# Mutating a minibinder against ssDNA binding protein

The binder covers a largely nonpolar surface of ssDNA binding protein, formed by a helix, neighbouring strands and loops, with charged residues at its rim.

Target sequence: MPDVPIGFTGTRKGLTPQQQDWLRATVAFGGDFHHGACVGADEMLHFYAKEAGCAIIVHPPINARLRMSYDPYATWMPAKDYLARDRDIVDSSKMLIACPDGPERAQSGTWYTVRYAIKSGVPVTICYPNGSVDHA

Starting binder, 81 residues: GLMELFKELLEFAYRNGIISEDIKDFYLYMGEVFAENSSERRVRRAFVFLARLLAEKNPEKREELLEFARRIEEAPDESER

Structure prediction before any mutation:
Amino acid sequence: MPDVPIGFTGTRKGLTPQQQDWLRATVAFGGDFHHGACVGADEMLHFYAKEAGCAIIVHPPINARLRMSYDPYATWMPAKDYLARDRDIVDSSKMLIACPDGPERAQSGTWYTVRYAIKSGVPVTICYPNGSVDHA
Amino acid sequence: GLMELFKELLEFAYRNGIISEDIKDFYLYMGEVFAENSSERRVRRAFVFLARLLAEKNPEKREELLEFARRIEEAPDESER
Repeated sequence: MPDVPIGFTGTRKGLTPQQQDWLRATVAFGGDFHHGACVGADEMLHFYAKEAGCAIIVHPPINARLRMSYDPYATWMPAKDYLARDRDIVDSSKMLIACPDGPERAQSGTWYTVRYAIKSGVPVTICYPNGSVDHA
Repeated sequence: GLMELFKELLEFAYRNGIISEDIKDFYLYMGEVFAENSSERRVRRAFVFLARLLAEKNPEKREELLEFARRIEEAPDESER
């Protein structure tokens, strides 16, 4: 039975303890989670959602560099270039949650996805490295 | 109901400095979305989990937070009222 579709985007660096706590708490509500198959934040979201028994839909990039290992637990969509895959994540979701490595910057895949969600009218919540949360 | 108990938990946590106003607003938003779109059993489980997570992270208020978890876990099913 489908649940609330939640898109996720985040840094390829490790999450801070505050971001990890926030993500654990958020996943506990449930949801069908969509992420981009990158190492780092996507992997953390993936493991928390799997631990909670949530459905996971993975949108991998064609470029395998910094891509997480395949996991048959999740549904794996056909690979696409980075930006098309980011748009698919947002377009599949009722809300987007994001864990960036810092403040907004132009040359960031995470921030591209956030900006696309805002433009698309998809609610966005951002958890910064210090654990503060912004709702856009 | 479950949503009322959850709001009490969040207000308690906020008033005691355990969560910020932004985090309280976010958890309230998540609670409302899931109350509308998920079974009462899943919603109950999520609210209990959050109360227990907060208790784990906040030893000074552990017993009060666990009491919220117990109240939520034991609250009657609204569909059965």

All structures and outcomes here are computed predictions rather than measurements. Each mutant is made from the best design so far, and mutated residues always belong to the binder.

## 1. Asp22Asn and Ala46Lys

Binder Asp22 grazes target Val133, and binder Ala46 rests on target Phe29. Would Asp22Asn with Ala46Lys hurt predicted binding?

Yes, it is predicted to hurt badly, so both are dropped. Asn22 hydrogen-bonds to the backbone of target Val133, and Lys46 forms a salt bridge with target Asp3. Lysine may crowd target Phe29, though this pair cannot assign blame.

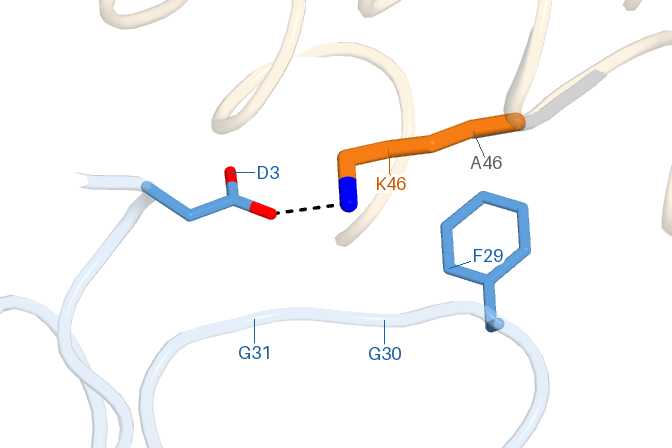
Ala46Lys near target Asp3 and Phe29, with the old binder laid onto the new pose, the old side chain gray, the new one orange and target residues blue. These views use one predicted model apiece and draw its polar contacts as dashes; the text goes by what most predictions agree on, which may be fewer bonds.

## 2. Phe26His and Phe34His

On the binder's second helix, Phe26 touches target Trp22, Thr26 and Thr125, while Phe34 covers target Val4, Ile6 and Phe29 through Gly31. How does predicted binding shift with Phe26His and Phe34His?

It shifts upward, and both are carried forward. His26 hydrogen-bonds to target Trp22 and Thr26, and His34 to the backbone of target Phe29 and Gly30. Histidine probably satisfies these polar groups while retaining ring packing, though neither mutation is tested alone.

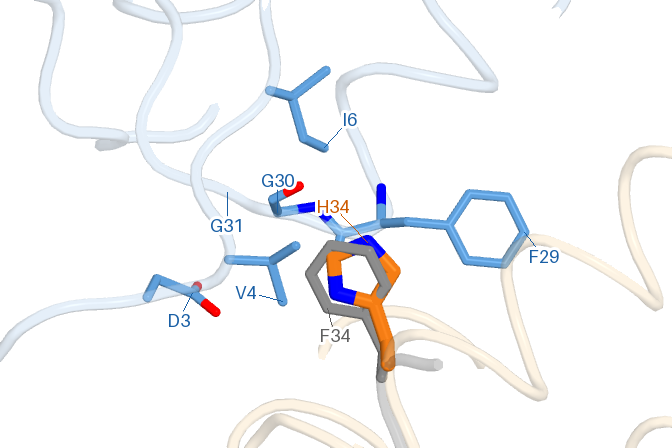
Phe34His near target Val4, Phe29 and Gly30.

## 3. His26Phe and Met30Ile

Binder His26 bonds to target Trp22 and Thr26, and binder Met30 nestles against target Thr26, Phe29 and Met95. What do His26Phe and Met30Ile do to modelled binding?

They weaken it and are discarded. Phe26 still packs but cannot make the hydrogen bonds, and Ile30 loses target Thr26. Either loss could contribute.

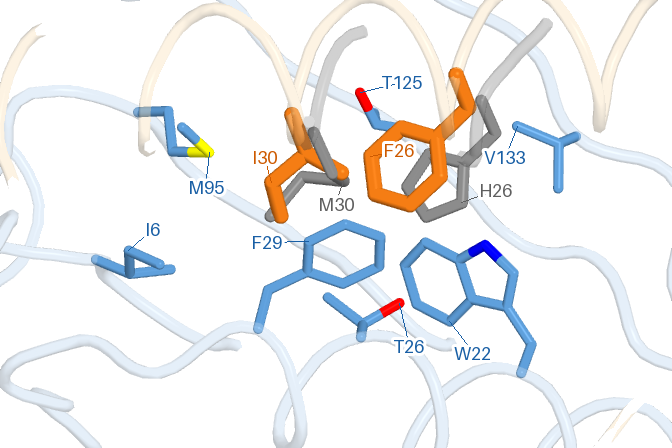
His26Phe and Met30Ile near target Trp22, Thr26, Phe29 and Met95.

## 4. Ala46Lys

Ala46, on the binder's third helix, lies against target Phe29. Is predicted binding enhanced by Ala46Lys alone?

No, it is greatly diminished, and alanine stays. Lys46 gains a salt bridge to target Asp3 and a hydrogen bond to the backbone of target Phe29. However, binder Tyr27 loses target Phe29 and binder His34 loses target Gly30, suggesting that the long side chain disrupts the surrounding fit.

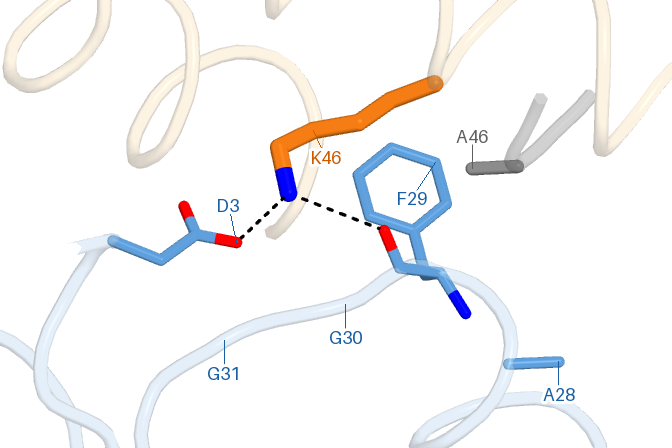
Ala46Lys near target Asp3, Phe29 and Gly30.

## 5. Tyr29Trp and His34Phe

Binder Tyr29 touches target Met95 and His135, while binder His34 bonds to the target backbone. What do Tyr29Trp and His34Phe do to computed affinity?

They lower it, so neither is kept. Trp29 adds target Pro123, and Phe34 adds target Ile6 and Gly31. The extra packing may not repay the lost backbone hydrogen bonds.

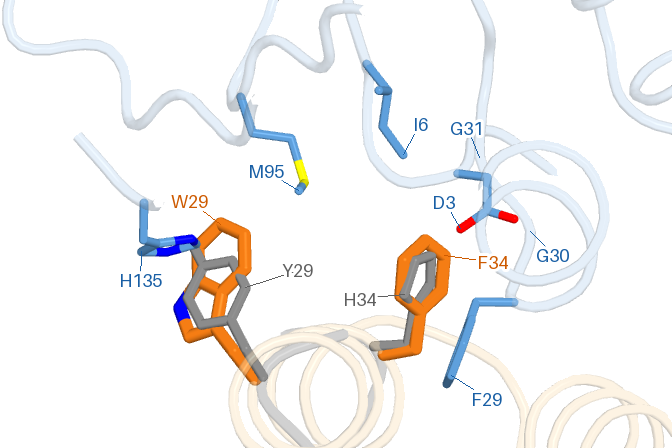
His34Phe and Tyr29Trp near target Phe29, Gly30, Met95 and His135.

## 6. Tyr27Ile

Binder Tyr27 leans on Ala25 and Phe29 of the target helix. Would Tyr27Ile be expected to hurt binding?

Yes, a large loss is predicted, and tyrosine stays. Ile27 touches the same residues, so contacts alone do not explain this. A flat ring may fit better than a branched chain.

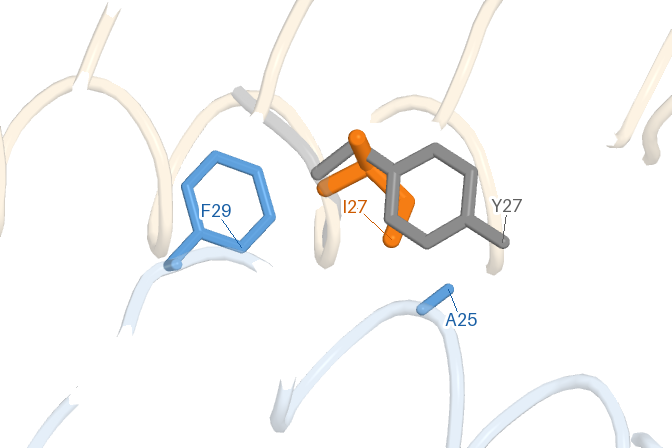
Tyr27Ile beside target Ala25 and Phe29.

## 7. Met30His

Binder Met30 sits among target Thr26, Phe29 and Met95. How does predicted binding shift, if at all, with Met30His?

It shifts sharply downward, and the mutant is rejected. It cannot be placed reliably on the target, so its contacts are unknown. A rigid, polar ring probably suits this greasy spot poorly.

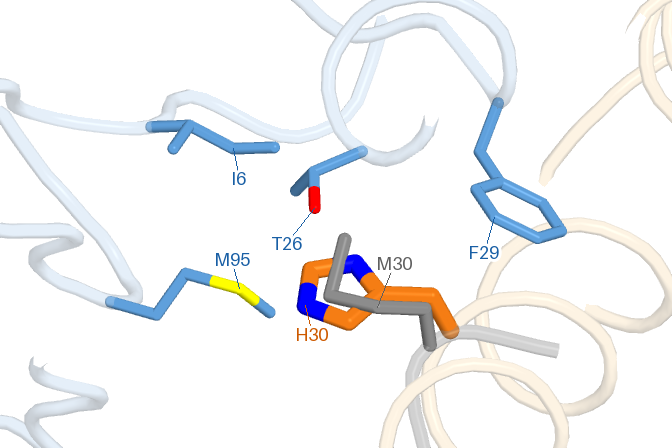
Met30His with target Thr26, Phe29 and Met95.

## 8. Ala46Gly

The methyl group of binder Ala46 lies by target Phe29. What does Ala46Gly do to modelled binding?

It strengthens it, and glycine joins the best design so far. Gly46 only brushes target Ala28 and Phe29, while binder Leu50 now reaches target Ala25. Removing the methyl may let the helices settle closer together.

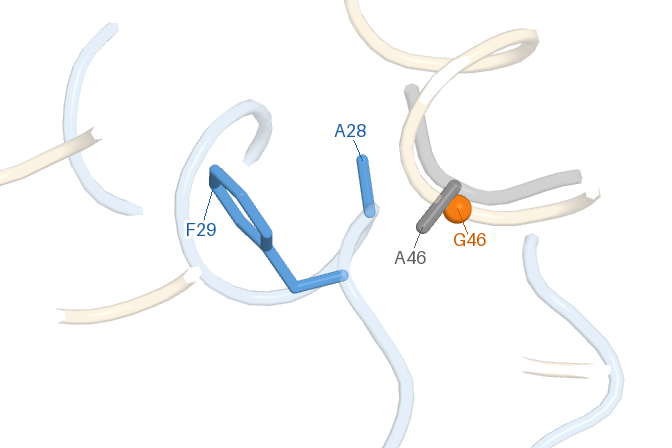
Ala46Gly beside target Ala28 and Phe29.

## 9. Asp25Asn

Asp25, on the binder's second helix, makes no lasting target contact. Is predicted binding enhanced by Asp25Asn?

No, it is essentially unaltered, and aspartate stays. Asn25 also remains clear of the target, which probably explains why losing the charge matters little.

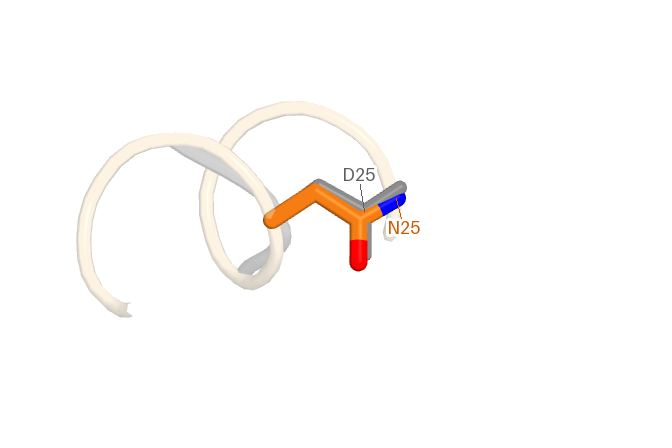
Asp25Asn, with no target residue near enough to draw.

## 10. Tyr27Phe and Arg42Lys

Binder Tyr27 touches target Ala25 and Phe29. Binder Arg42 pairs with target Asp3 and bonds to the backbone of target Met1 and Pro2. What do Tyr27Phe and Arg42Lys do to computed affinity?

They lower it steeply and are set aside. Phe27 keeps both partners, while Lys42 keeps the salt bridge but loses the bond to target Pro2. These modest changes do not readily explain so large a drop.

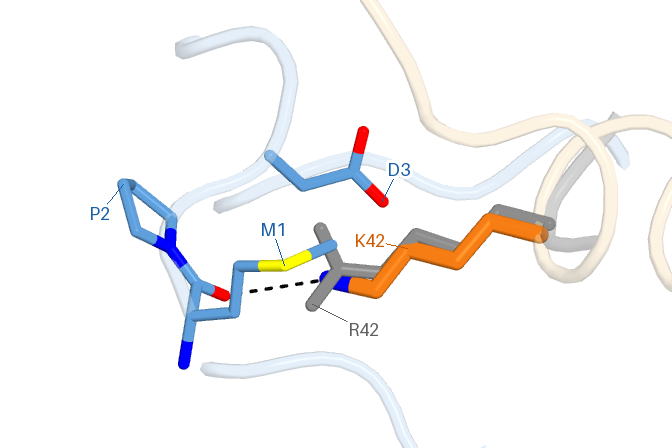
Arg42Lys near target Met1, Pro2 and Asp3.

## 11. Gly46Tyr, Phe47Ser, Leu50Phe and Leu53Arg

On the binder's third helix, Gly46, Phe47 and Leu50 flank target Phe29, and Leu53 touches target Arg24. Would Gly46Tyr, Phe47Ser, Leu50Phe and Leu53Arg together hurt predicted binding?

Yes, severely, and none is kept. Tyr46 presses on target Phe29, while Ser47 and Phe50 disengage. Arg53 pairs with target Asp21 but approaches the like-charged target Arg24. Crowding, lost packing and repulsion could all contribute.

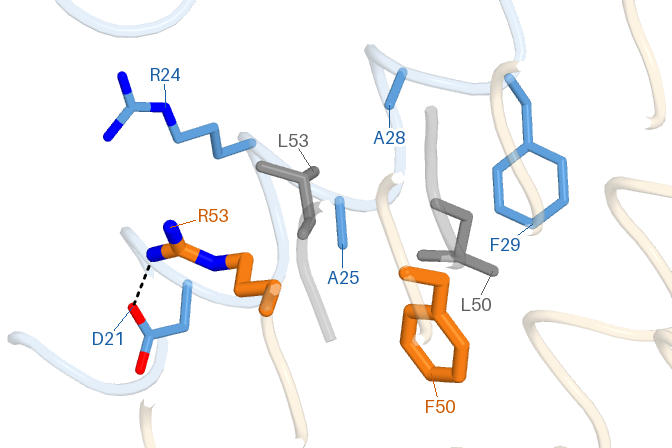
Leu53Arg and Leu50Phe near target Asp21, Arg24, Ala25 and Phe29.

## 12. Tyr27Lys and Leu53Val

Binder Tyr27 covers target Ala25 and Phe29, and binder Leu53 meets target Arg24. How does modelled binding shift with Tyr27Lys and Leu53Val?

It shifts far downward, and both are dropped. No trustworthy bound arrangement emerges. Burying a charge at position 27 is a plausible cause, though valine may share the blame.

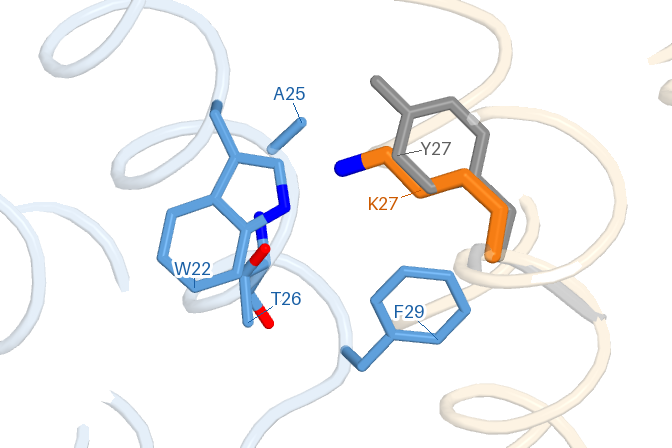
Tyr27Lys, laid onto the earlier design's pose, near target Trp22, Ala25 and Phe29.

## 13. Gly46Ile and Phe47Lys

Binder Gly46 skims target Ala28 and Phe29, and binder Phe47 rests on the latter. What do Gly46Ile and Phe47Lys do to predicted binding?

They weaken it greatly and are rejected. Ile46 contacts both target residues, while Lys47 finds no stable partner. Added bulk at 46 and lost nonpolar packing at 47 are both plausible causes.

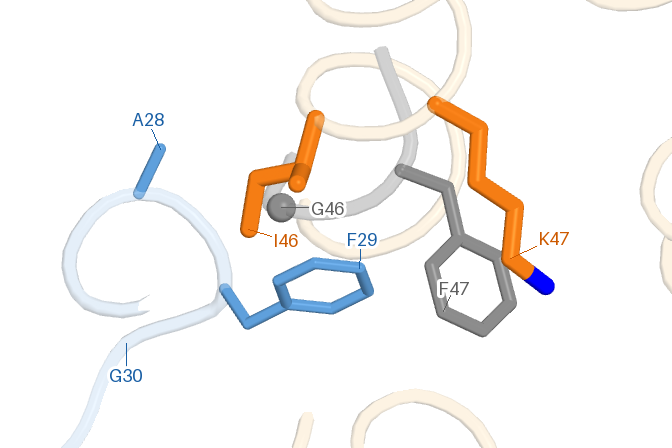
Gly46Ile and Phe47Lys near target Ala28, Phe29 and Gly30.

## 14. Tyr29Trp, His34Tyr, Ser38Gly and Asp77Leu

In the binder, Tyr29 touches target Met95 and His135, His34 bonds to the target backbone, Ser38 bonds to target Asp3, and Asp77 has no regular target partner. Is predicted binding enhanced by Tyr29Trp, His34Tyr, Ser38Gly and Asp77Leu?

No, it is much diminished, and all are discarded. Trp29 adds target Pro123, but Tyr34 loses the backbone bond to target Phe29 and Gly38 releases target Asp3. Leu77 remains unengaged. The lost hydrogen bonds may matter, but no cause is isolated.

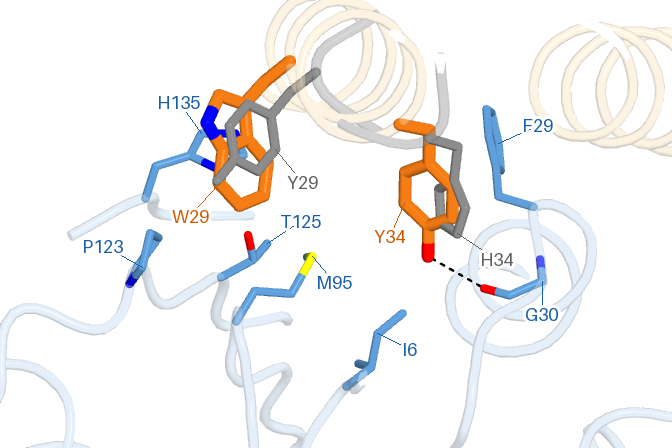
His34Tyr and Tyr29Trp near target Phe29, Gly30, Met95 and Pro123.

## 15. Ser38Lys and Arg42Met

Binder Ser38, in a loop, and binder Arg42 both hold target Asp3. What do Ser38Lys and Arg42Met do to computed affinity?

They leave it about unchanged and are not adopted. Met42 merely touches target Asp3, while Lys38 takes over the salt bridge and bonds to the backbone of target Phe29. The relocated charge may compensate for the missing arginine.

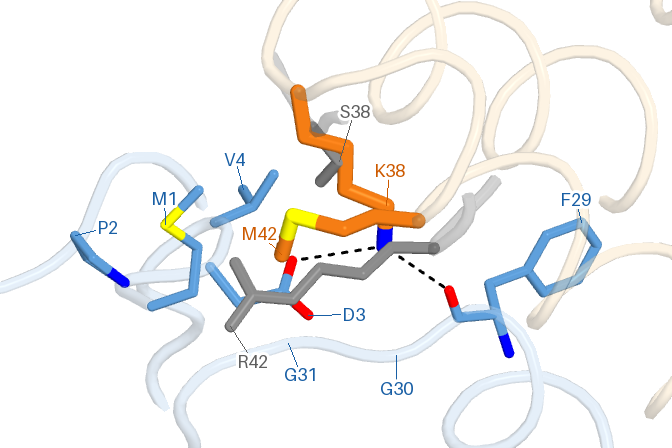
Arg42Met and Ser38Lys near target Met1, Asp3 and Phe29.

## 16. Tyr27Phe, Met30Ile, Arg42Lys and Phe47Met

Binder Tyr27, Met30 and Phe47 surround target Phe29, and binder Arg42 pairs with target Asp3. Would Tyr27Phe, Met30Ile, Arg42Lys and Phe47Met together hurt predicted binding?

No, they are predicted to help, and all are kept. Phe27 now also reaches target Trp22, Ile30 retains target Thr26, Phe29 and Met95, and Met47 lies on target Phe29. Lys42 keeps only the salt bridge.

Three of these mutations appeared in losing mutants, so context seems to matter. The side chains may repack well as a group, and Phe47Met cannot be credited alone.

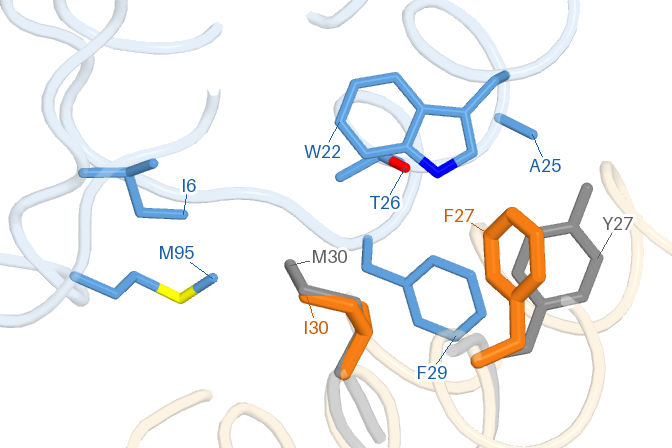
Met30Ile and Tyr27Phe near target Trp22, Ala25, Phe29 and Met95.

## What this target wants from a binder

Mutant 16 is the best overall and is predicted to bind far better than the start. It carries Phe26His, Tyr27Phe, Met30Ile, Phe34His, Arg42Lys, Ala46Gly and Phe47Met, and its interface is confidently modelled.

Final sequence: GLMELFKELLEFAYRNGIISEDIKDHFLYIGEVHAENSSERKVRRGMVFLARLLAEKNPEKREELLEFARRIEEAPDESER

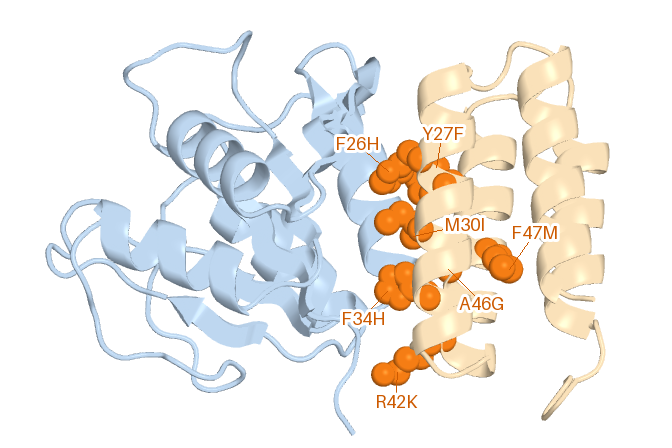
The final complex, with the target pale blue, the binder pale orange and side chains that differ from the start as orange spheres.

The predictions favor a nonpolar cradle around target Phe29, with an aromatic ring at binder position 27 and hydrophobic side chains at 30 and 47, chosen as a set. They favor histidines together at binder positions 26 and 34, hydrogen-bonding to target Trp22, Thr26 and the backbone of Phe29 and Gly30. Glycine does best at binder position 46, and a positive residue near target Asp3 appears compatible at either 38 or 42.

They disfavor bulk at binder position 46, even when it adds a salt bridge, as well as isoleucine at 27 and histidine at 30. Lysine at 27 and polar residues at 47 also look worth avoiding, though that evidence comes only from combined mutations.